The binder covers a largely helical surface of a DUF222 domain-containing protein from Actinomycetota. Methionine and leucine side chains form a nonpolar strip there, which runs past an arginine and a lysine toward a group of aromatic residues. Every structure here is a computed model of the complex, and every binding outcome is a prediction drawn from such models rather than a measurement.

Target sequence: MFSDAPPAADDNGMLELLGERKLAGELFNITWDYLAMQSRTPAQDDSMIHAAHASRWHWGKVGGAEQWAIGDWLCSRVYAVLGRGDQSLYHAQRCLAVCEEYEIGSFVPASAHEALARAHAVRGDMDAARAERNLAYGAAIDLDDDDRGVIEADLATVPITE

Starting minibinder, 63 residues: MFEDLSEESQEKLRELFKHWFKAPRFFSPSQNEWEEEVILEIAREDGISPSEVIEILRELHER

Predicted complex (target, then binder):
Amino acid sequence: MFSDAPPAADDNGMLELLGERKLAGELFNITWDYLAMQSRTPAQDDSMIHAAHASRWHWGKVGGAEQWAIGDWLCSRVYAVLGRGDQSLYHAQRCLAVCEEYEIGSFVPASAHEALARAHAVRGDMDAARAERNLAYGAAIDLDDDDRGVIEADLATVPITE
Amino acid sequence: MFEDLSEESQEKLRELFKHWFKAPRFFSPSQNEWEEEVILEIAREDGISPSEVIEILRELHER
């Protein structure tokens, strides 16, 4: 290696990486604190949107494919809760695209289909919502009980109407 | 290189690897603190920089 002082440069880069990773996780939790509120002011809605996008942005800098995908999943949930179906759909589609591109084999593909179902339901497209709900159940079949339980609980809240 | 680490550090890095690249369901501050501490322990034990530990982790992920 050519550098005479790689530990100092590496240490600064490592501190920045660890700090960004921590922020990504903390902002994920902050977003959920907002999502858990019974009601929000417009300023709190704005803060929730900012926190979700900031979390995704930091995962984009320092994370891997699963973290990129779950970051878009979170953005999709935020917009769905706010009734913004088109933006919710955009982020659910990004989540699924990452899952397919990187052949993600965890729970995240099931969550992507759950987010798509939710986004379509918010948009009033119940046929598409039901189709995506079926795909989410299909992706969850082989998950362990804990992961499948979380997916099923999320799917139960998707606002599908007849 | 992962193979150049002591056996103890290899075990610690394998445990770290199980969590480092996974999608969160919830951010755990104690898990995060443990991850950072393990990186520093490996660096200290094997006489390498913390950045080198992270690079080894990334190389293992690419295999």

At the start, a binder loop spanning W20 to F27 makes backbone hydrogen bonds to target R21, N29, E66 and Q67. The binder's helix 2 meets target L18 and R21, and its helix 3 meets target D10, M14 and L17. Each step mutates the baseline, meaning the best design so far.

## Step 1: A23W+F27Y

A23W+F27Y appears to impair predicted binding and is dropped. In the binder loop, A23 fits against target E66, I70 and F107, while F27 lies along target K22, G25 and E26. The variant cannot be placed reliably. Tryptophan may be too large for the alanine's space, but its effect cannot be separated from that of the tyrosine hydroxyl.

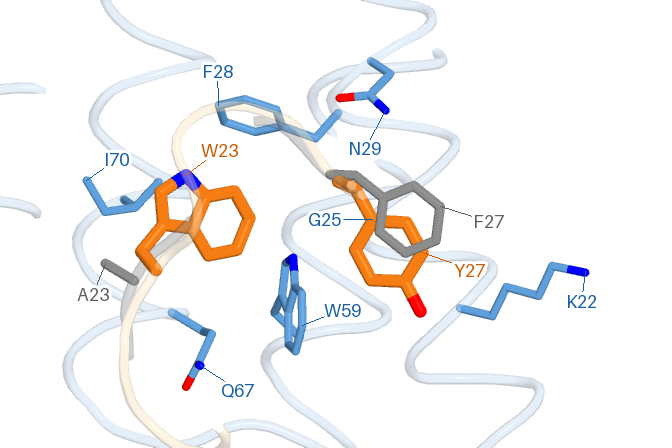
A23W+F27Y near target K22, G25, F28, W59 and I70, with old side chains gray, new ones orange and target residues blue. Only one of the repeated predictions is pictured each time, with dashes for its possible hydrogen bonds; the discussion ignores those that don't recur across predictions.

## Step 2: W20D

Introduced into the binder, W20D gives a predicted affinity that is severely compromised, so the baseline stands. Loop residue W20 rests against target L18 and R21, with backbone hydrogen bonds to R21 and Q67. With aspartate, the binding arrangement becomes uncertain. A short carboxylate probably cannot replace the broad indole surface, even beside an arginine.

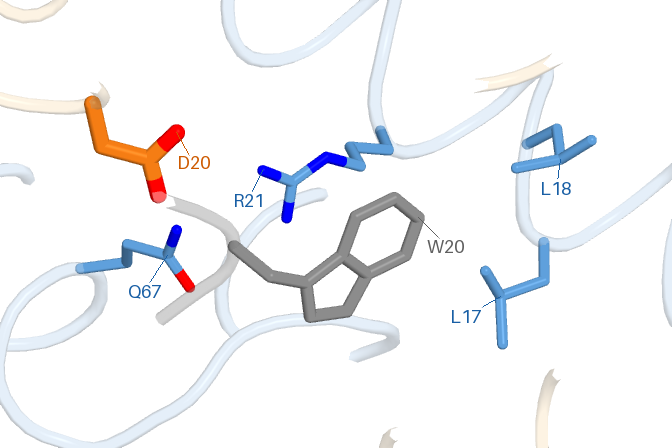
W20D laid onto the baseline pose, with target L17, L18, R21 and Q67.

## Step 3: K22L+A23V

It seems from the models that the K22L+A23V variant binds less strongly than the baseline, and it is set aside. Binder loop residues K22 and A23 make backbone hydrogen bonds to target Q67 and E66, respectively. No dependable complex emerges after mutation. Branched valine might crowd this close approach, though leucine could also contribute.

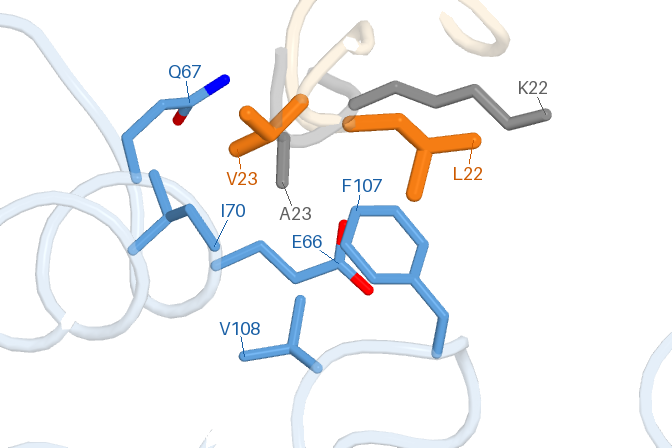
K22L+A23V with target E66, Q67, I70, F107 and V108.

## Step 4: K22I+E36Q

The predicted interaction between the target and the K22I+E36Q variant suffers, and neither mutation is kept. Binder I22 preserves the backbone bond to target Q67, and Q36 in helix 2 still meets target L18. Elsewhere, binder N32 gains contact with target K22, while binder S51 loses its packing against target D10. These small shifts do not clearly explain the decline.

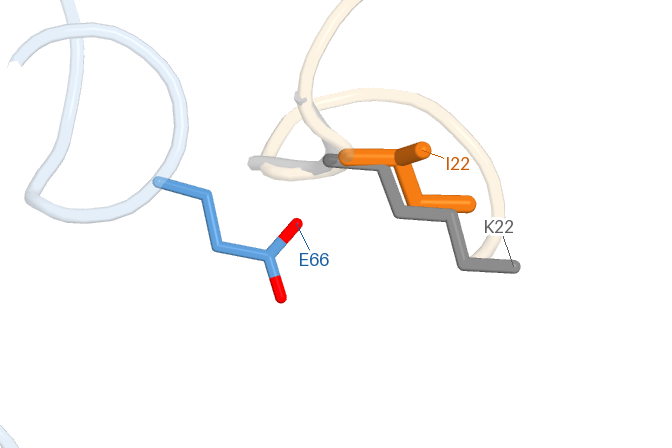
K22I beside target E66.

## Step 5: H19I+W20D

If the binder is edited by H19I+W20D, it is expected to bind far less strongly, so the pair is discarded. H19 in helix 1 only grazes target R21, and the variant has no trustworthy placement. Since W20D alone causes a similarly large decline, losing the indole against target L18 and R21 is probably explanation enough.

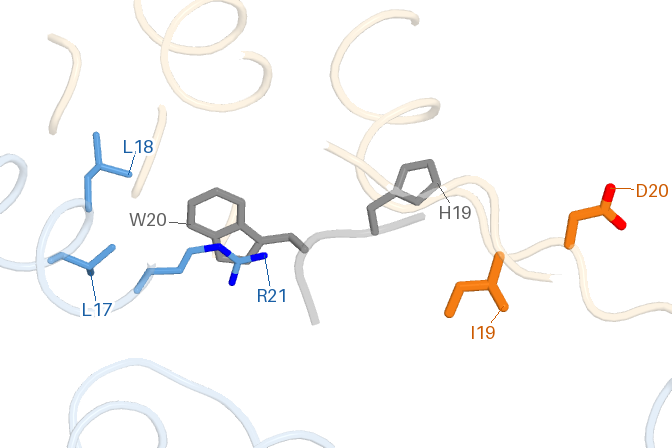
H19I+W20D laid onto the baseline pose, with target L17, L18 and R21.

## Step 6: F21M+E36D

F21M+E36D appears to impair modelled binding greatly, leaving the baseline unchanged. Binder F21 in the loop only brushes target E66 and Q67, while E36 leans on target L18. The variant's contacts cannot be assigned with confidence. Aspartate offers less reach, and methionine may support the loop less well than a ring, but neither is tested alone.

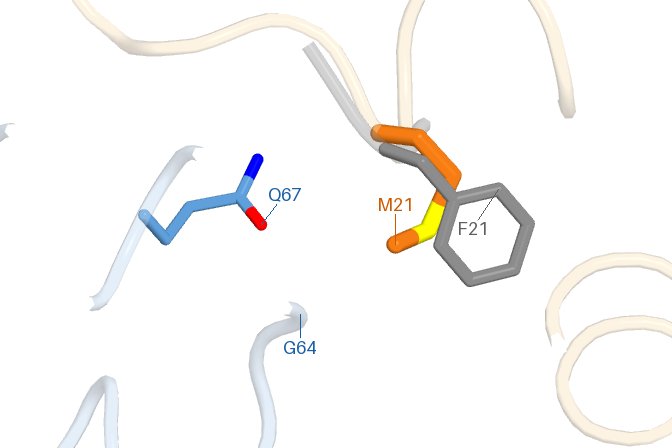
F21M with target G64 and Q67.

## Step 7: E36P

Introducing E36P compromises the computed affinity, and glutamate stays. Its contact with target L18 gives way to an uncertain complex. Proline lacks the amide hydrogen used in helical hydrogen bonding, so distortion of binder helix 2 is a plausible cause.

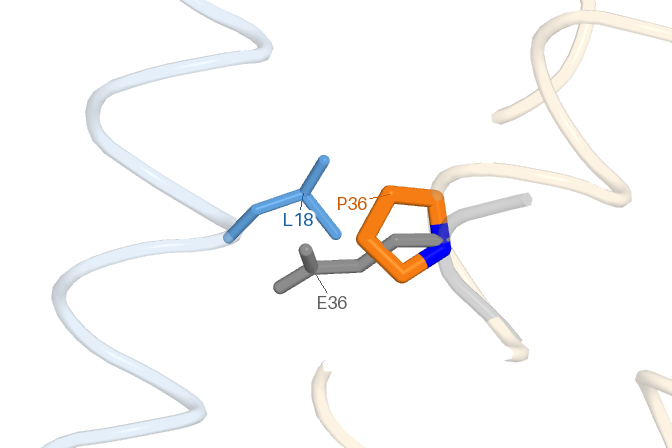
E36P beside target L18.

## Step 8: F26K+S51A

The F26K+S51A variant seems, by prediction, to bind about as strongly as the baseline, which is retained. Binder loop position 26 only skims target N29 with either side chain. In helix 3, alanine gives up serine's hydrogen bond to the target D10 backbone and touches target M14 instead. Both positions look tolerant, although opposing effects could cancel.

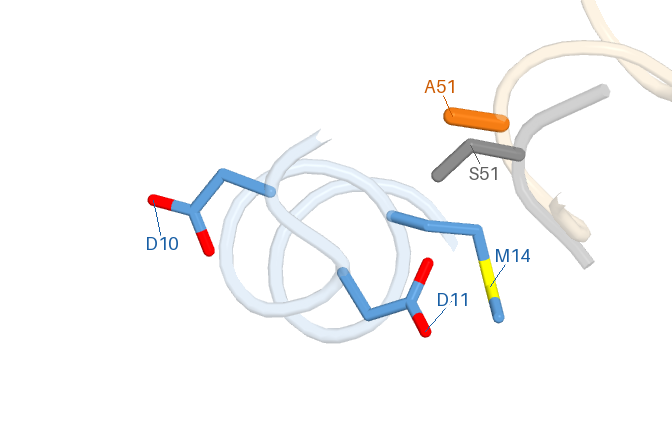
S51A with target D10, D11 and M14.

## Step 9: I39E+I54R

The modelled interaction between the target and the I39E+I54R variant suffers badly, and the pair is dropped. Binder I39 in helix 2 lies at the edge of target L18, and I54 in helix 3 covers target M14 and L17. The variant finds no well-defined placement. Putting charges against this nonpolar strip probably costs them hydration with little in return.

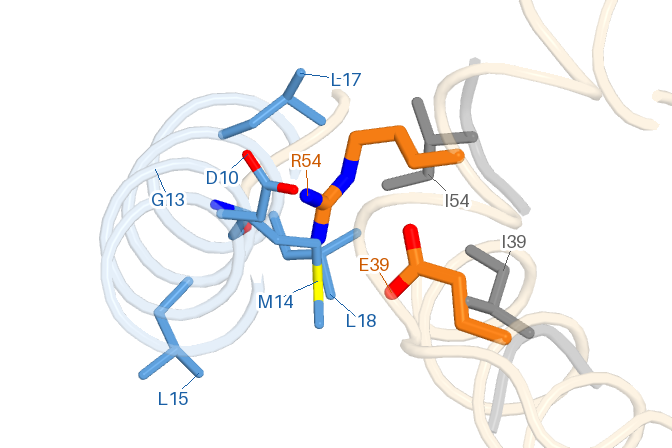
I39E+I54R laid onto the baseline pose, with target M14, L15, L17 and L18.

## Step 10: W20Q+N32E

Edited by W20Q+N32E, the binder is predicted to bind much less strongly, and the baseline holds. Binder N32 in helix 2 has only marginal contact with target K22, whereas W20 lies against target L18 and R21. The new complex is too uncertain to read. The result fits a need for the large ring at position 20, though the added charge at 32 may also matter.

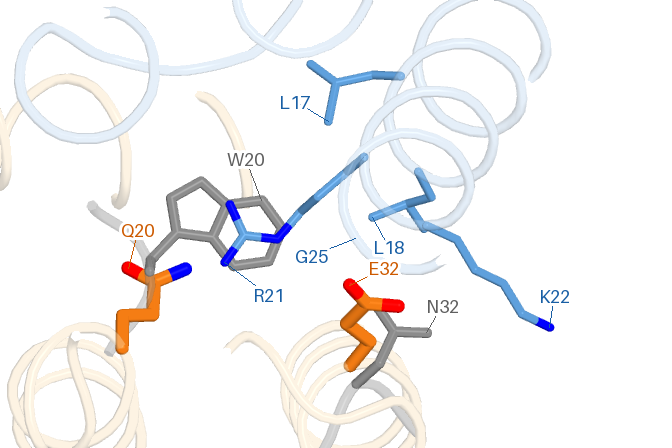
W20Q+N32E laid onto the baseline pose, with target L17, L18, R21, K22 and G25.

## Step 11: R25N+E35R

R25N+E35R appears to weaken predicted binding sharply and is not kept. Binder loop residue R25 lies against target F107 and V150 and forms a salt bridge with D147. Binder E35 in helix 2 pairs with target R21. The variant, which cannot be positioned reliably, removes the charge complementarity at both sites, and its R35 may repel target R21.

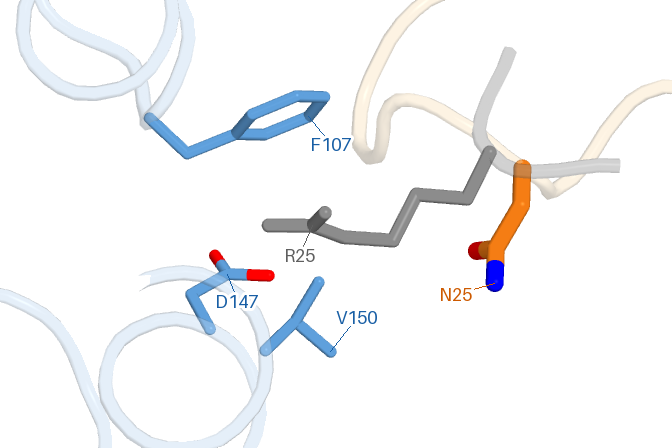
R25N laid onto the baseline pose, with target F107, D147 and V150.

## Step 12: N32F

Introduced into the binder, N32F gives an improved predicted affinity, and this variant becomes the baseline. Where asparagine hardly reaches target K22, phenylalanine extends from helix 2 to target L18, R21 and K22. Arginine and lysine have hydrocarbon stems beneath their charged tips, and together with leucine these likely make a good seat for an aromatic ring.

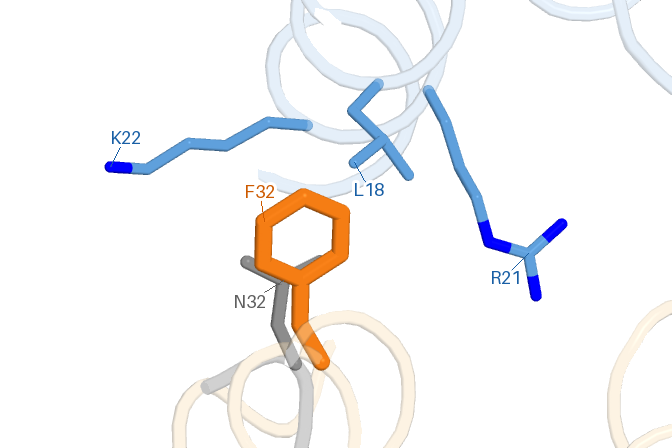
N32F with target L18, R21 and K22.

## Step 13: F26W

It seems that the F26W variant binds about as strongly as the baseline in the models, so F26 stays. The larger ring turns a glancing loop contact with target N29 into closer packing. Covering this polar side chain apparently adds little, consistent with the tolerance of lysine in step 8.

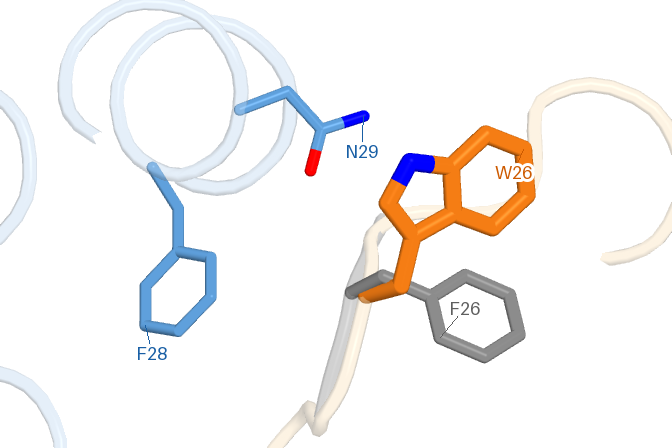
F26W with target F28 and N29.

## Step 14: L40F+I54Y

The computed interaction between the target and the L40F+I54Y variant benefits, and both mutations join the baseline. In helix 2, position 40 shifts its contact from target M14 to L18. In helix 3, I54 meets only target L17 at this stage, whereas Y54 spreads over P7, A8, M14 and L17 and hydrogen-bonds to the P6 backbone.

Binder F21 also gains contact with target A5, and binder E55 and R58 bond to the backbones of target A8 and A5, respectively. Broader coverage of the strip and the target's N-terminal segment may explain the gain, but neither mutation can be credited alone.

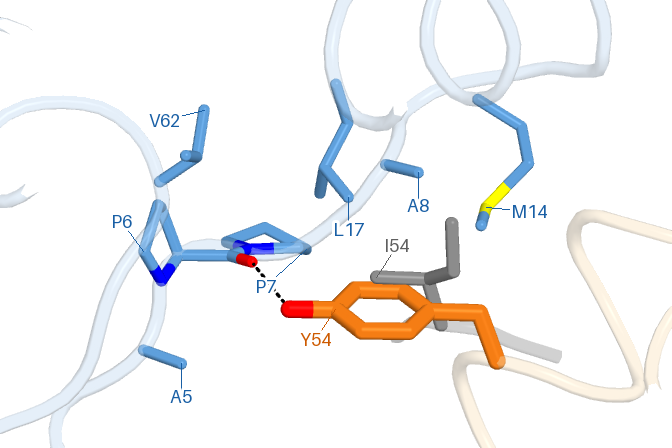
I54Y with target A5, P6, P7, A8, M14 and L17.

## Step 15: A23H+E62L

If edited by A23H+E62L, the binder is expected to bind far less strongly, and the pair is rejected. H23 has no stable target contact, losing alanine's backbone bond to E66 and its fit against E66, I70 and F107. Position 62 in helix 3 moves from target M1 and S3 to W68.

The whole binder shifts: its F27 leaves target K22 for F28 and W59, and its P24 loses W59. Crowding at position 23 would fit steps 1 and 3 as well, though each case includes a second mutation.

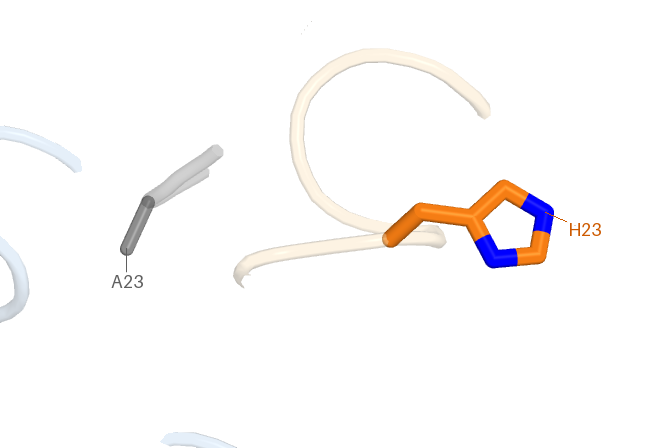
A23H with the old binder laid onto the new pose and no target residue near enough to draw.

## Step 16: F32N+Y54I

F32N+Y54I appears to impair computed binding severely, so both aromatics stay. Binder N32 keeps target K22 but loses L18 and R21. Binder I54 keeps target M14 but loses L17 and the segment from P6 to A8. This double reversion supports the value of broad packing, and the remaining F40 does not make up for it.

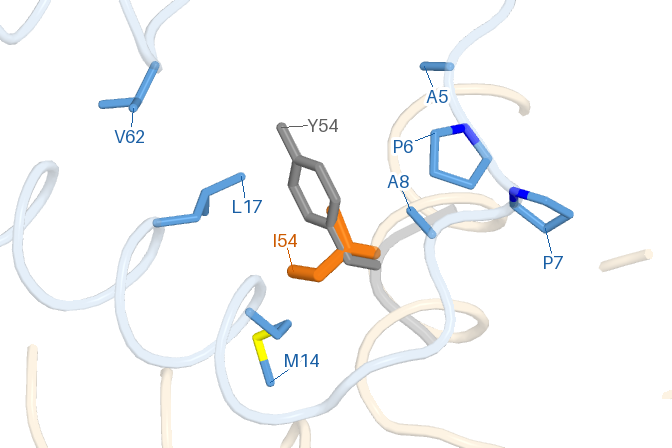
Y54I with target P6, P7, A8, M14, L17 and V62.

## Step 17: F21S+P24I

Introduced together, F21S+P24I give a compromised predicted affinity and are dropped. In the binder loop, S21 loses phenylalanine's contact with target A5. P24 nestles among target F28, W59 and I70, whereas I24 retains only W59. Packing also rearranges elsewhere, with binder W20 losing target L17. Proline's compact, rigid ring may both fit this site and shape the loop, though F21S could share the blame.

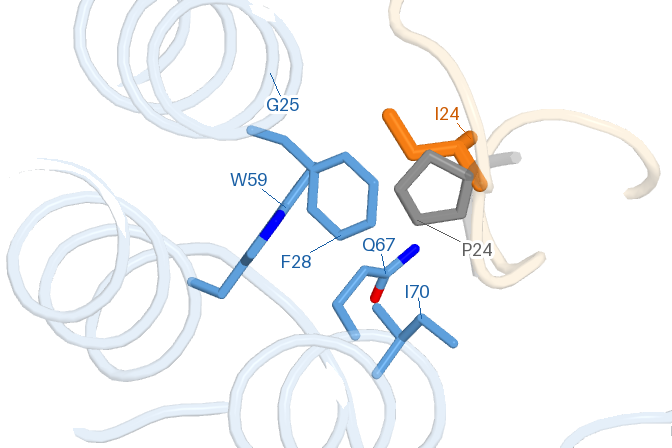
P24I with target G25, F28, W59, Q67 and I70.

## Step 18: H19V+E36K

It seems from the prediction that the H19V+E36K variant binds more strongly than the baseline, which it replaces. V19 in helix 1 remains at the fringe of target R21, and K36 in helix 2 meets target L18 as glutamate does. Binder P50 regains target M14, while binder F21 and S51 lose their packing on target A5 and D10, and Y54 loses its bond to target P6.

The contacts do not explain the improvement. Lysine may suit the target's overall negative charge, but it is not tested alone.

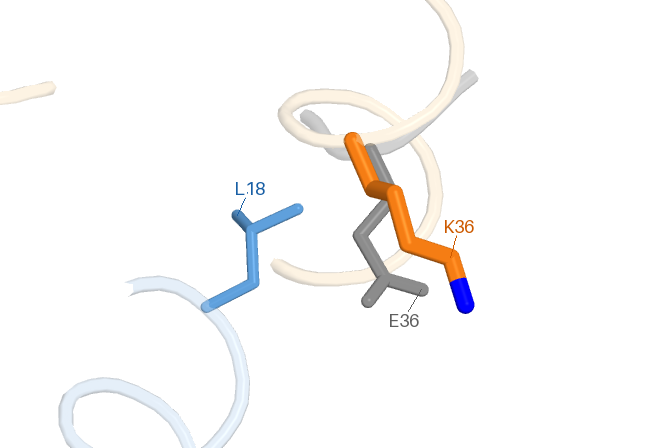
E36K beside target L18.

## Step 19: K36L+Y54S

The predicted interaction between the target and the K36L+Y54S variant suffers greatly, and the baseline stands. Binder L36 still reaches target L18, but S54 keeps only target M14, where tyrosine also covers L17. Binder W20 loses target L18 too. Serine probably leaves the strip poorly covered, although removing the lysine charge may contribute.

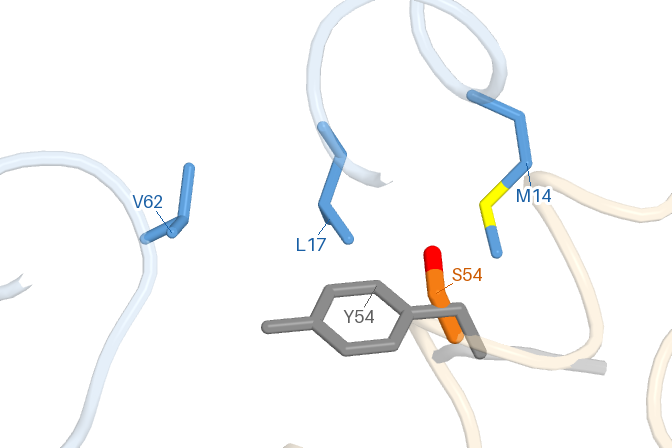
Y54S with target M14, L17 and V62.

## The resulting design

The best design carries H19V+N32F+E36K+L40F+I54Y, from steps 12, 14 and 18. It is predicted to bind far better than the starting binder, and its interface is modelled with confidence.

Final sequence: MFEDLSEESQEKLRELFKVWFKAPRFFSPSQFEWEKEVIFEIAREDGISPSEVYEILRELHER

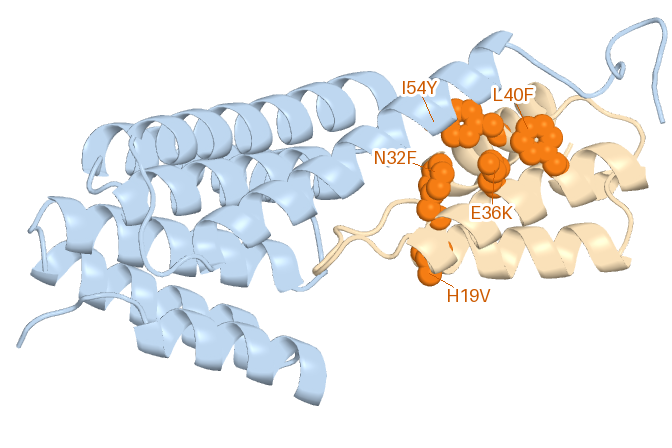
The final complex, with the target pale blue, the binder pale orange and side chains that differ from the start as orange spheres.

## What this target wants

The predictions favor broad nonpolar coverage of target M14, L15, L17 and L18 and the neighboring R21 and K22. Binder aromatics W20, F32, F40 and Y54 supply it, helped by I39 and P50. Single mutations support W20 and F32 directly, while the evidence for F40 and Y54 comes from pairs. The bond from Y54 to target P6 looks dispensable.

In the binder loop, the models favor a small A23 and a compact P24 against target W59, I70 and F107, with backbone hydrogen bonds to target R21, N29, E66 and Q67. Binder F27 lies along target K22, G25 and E26. Binder E35 keeps its salt bridge to target R21, whereas R25 ends up against target F107 and V150 without its original bridge. V19 and K36 are favored together for unclear reasons, and binder positions 26 and 51 appear tolerant.

The predictions argue against replacing W20 with smaller polar residues or putting proline at binder position 36. Paired mutations also warn against extra bulk at 23, charged or small polar side chains facing the nonpolar strip, and giving up R25 and E35 together.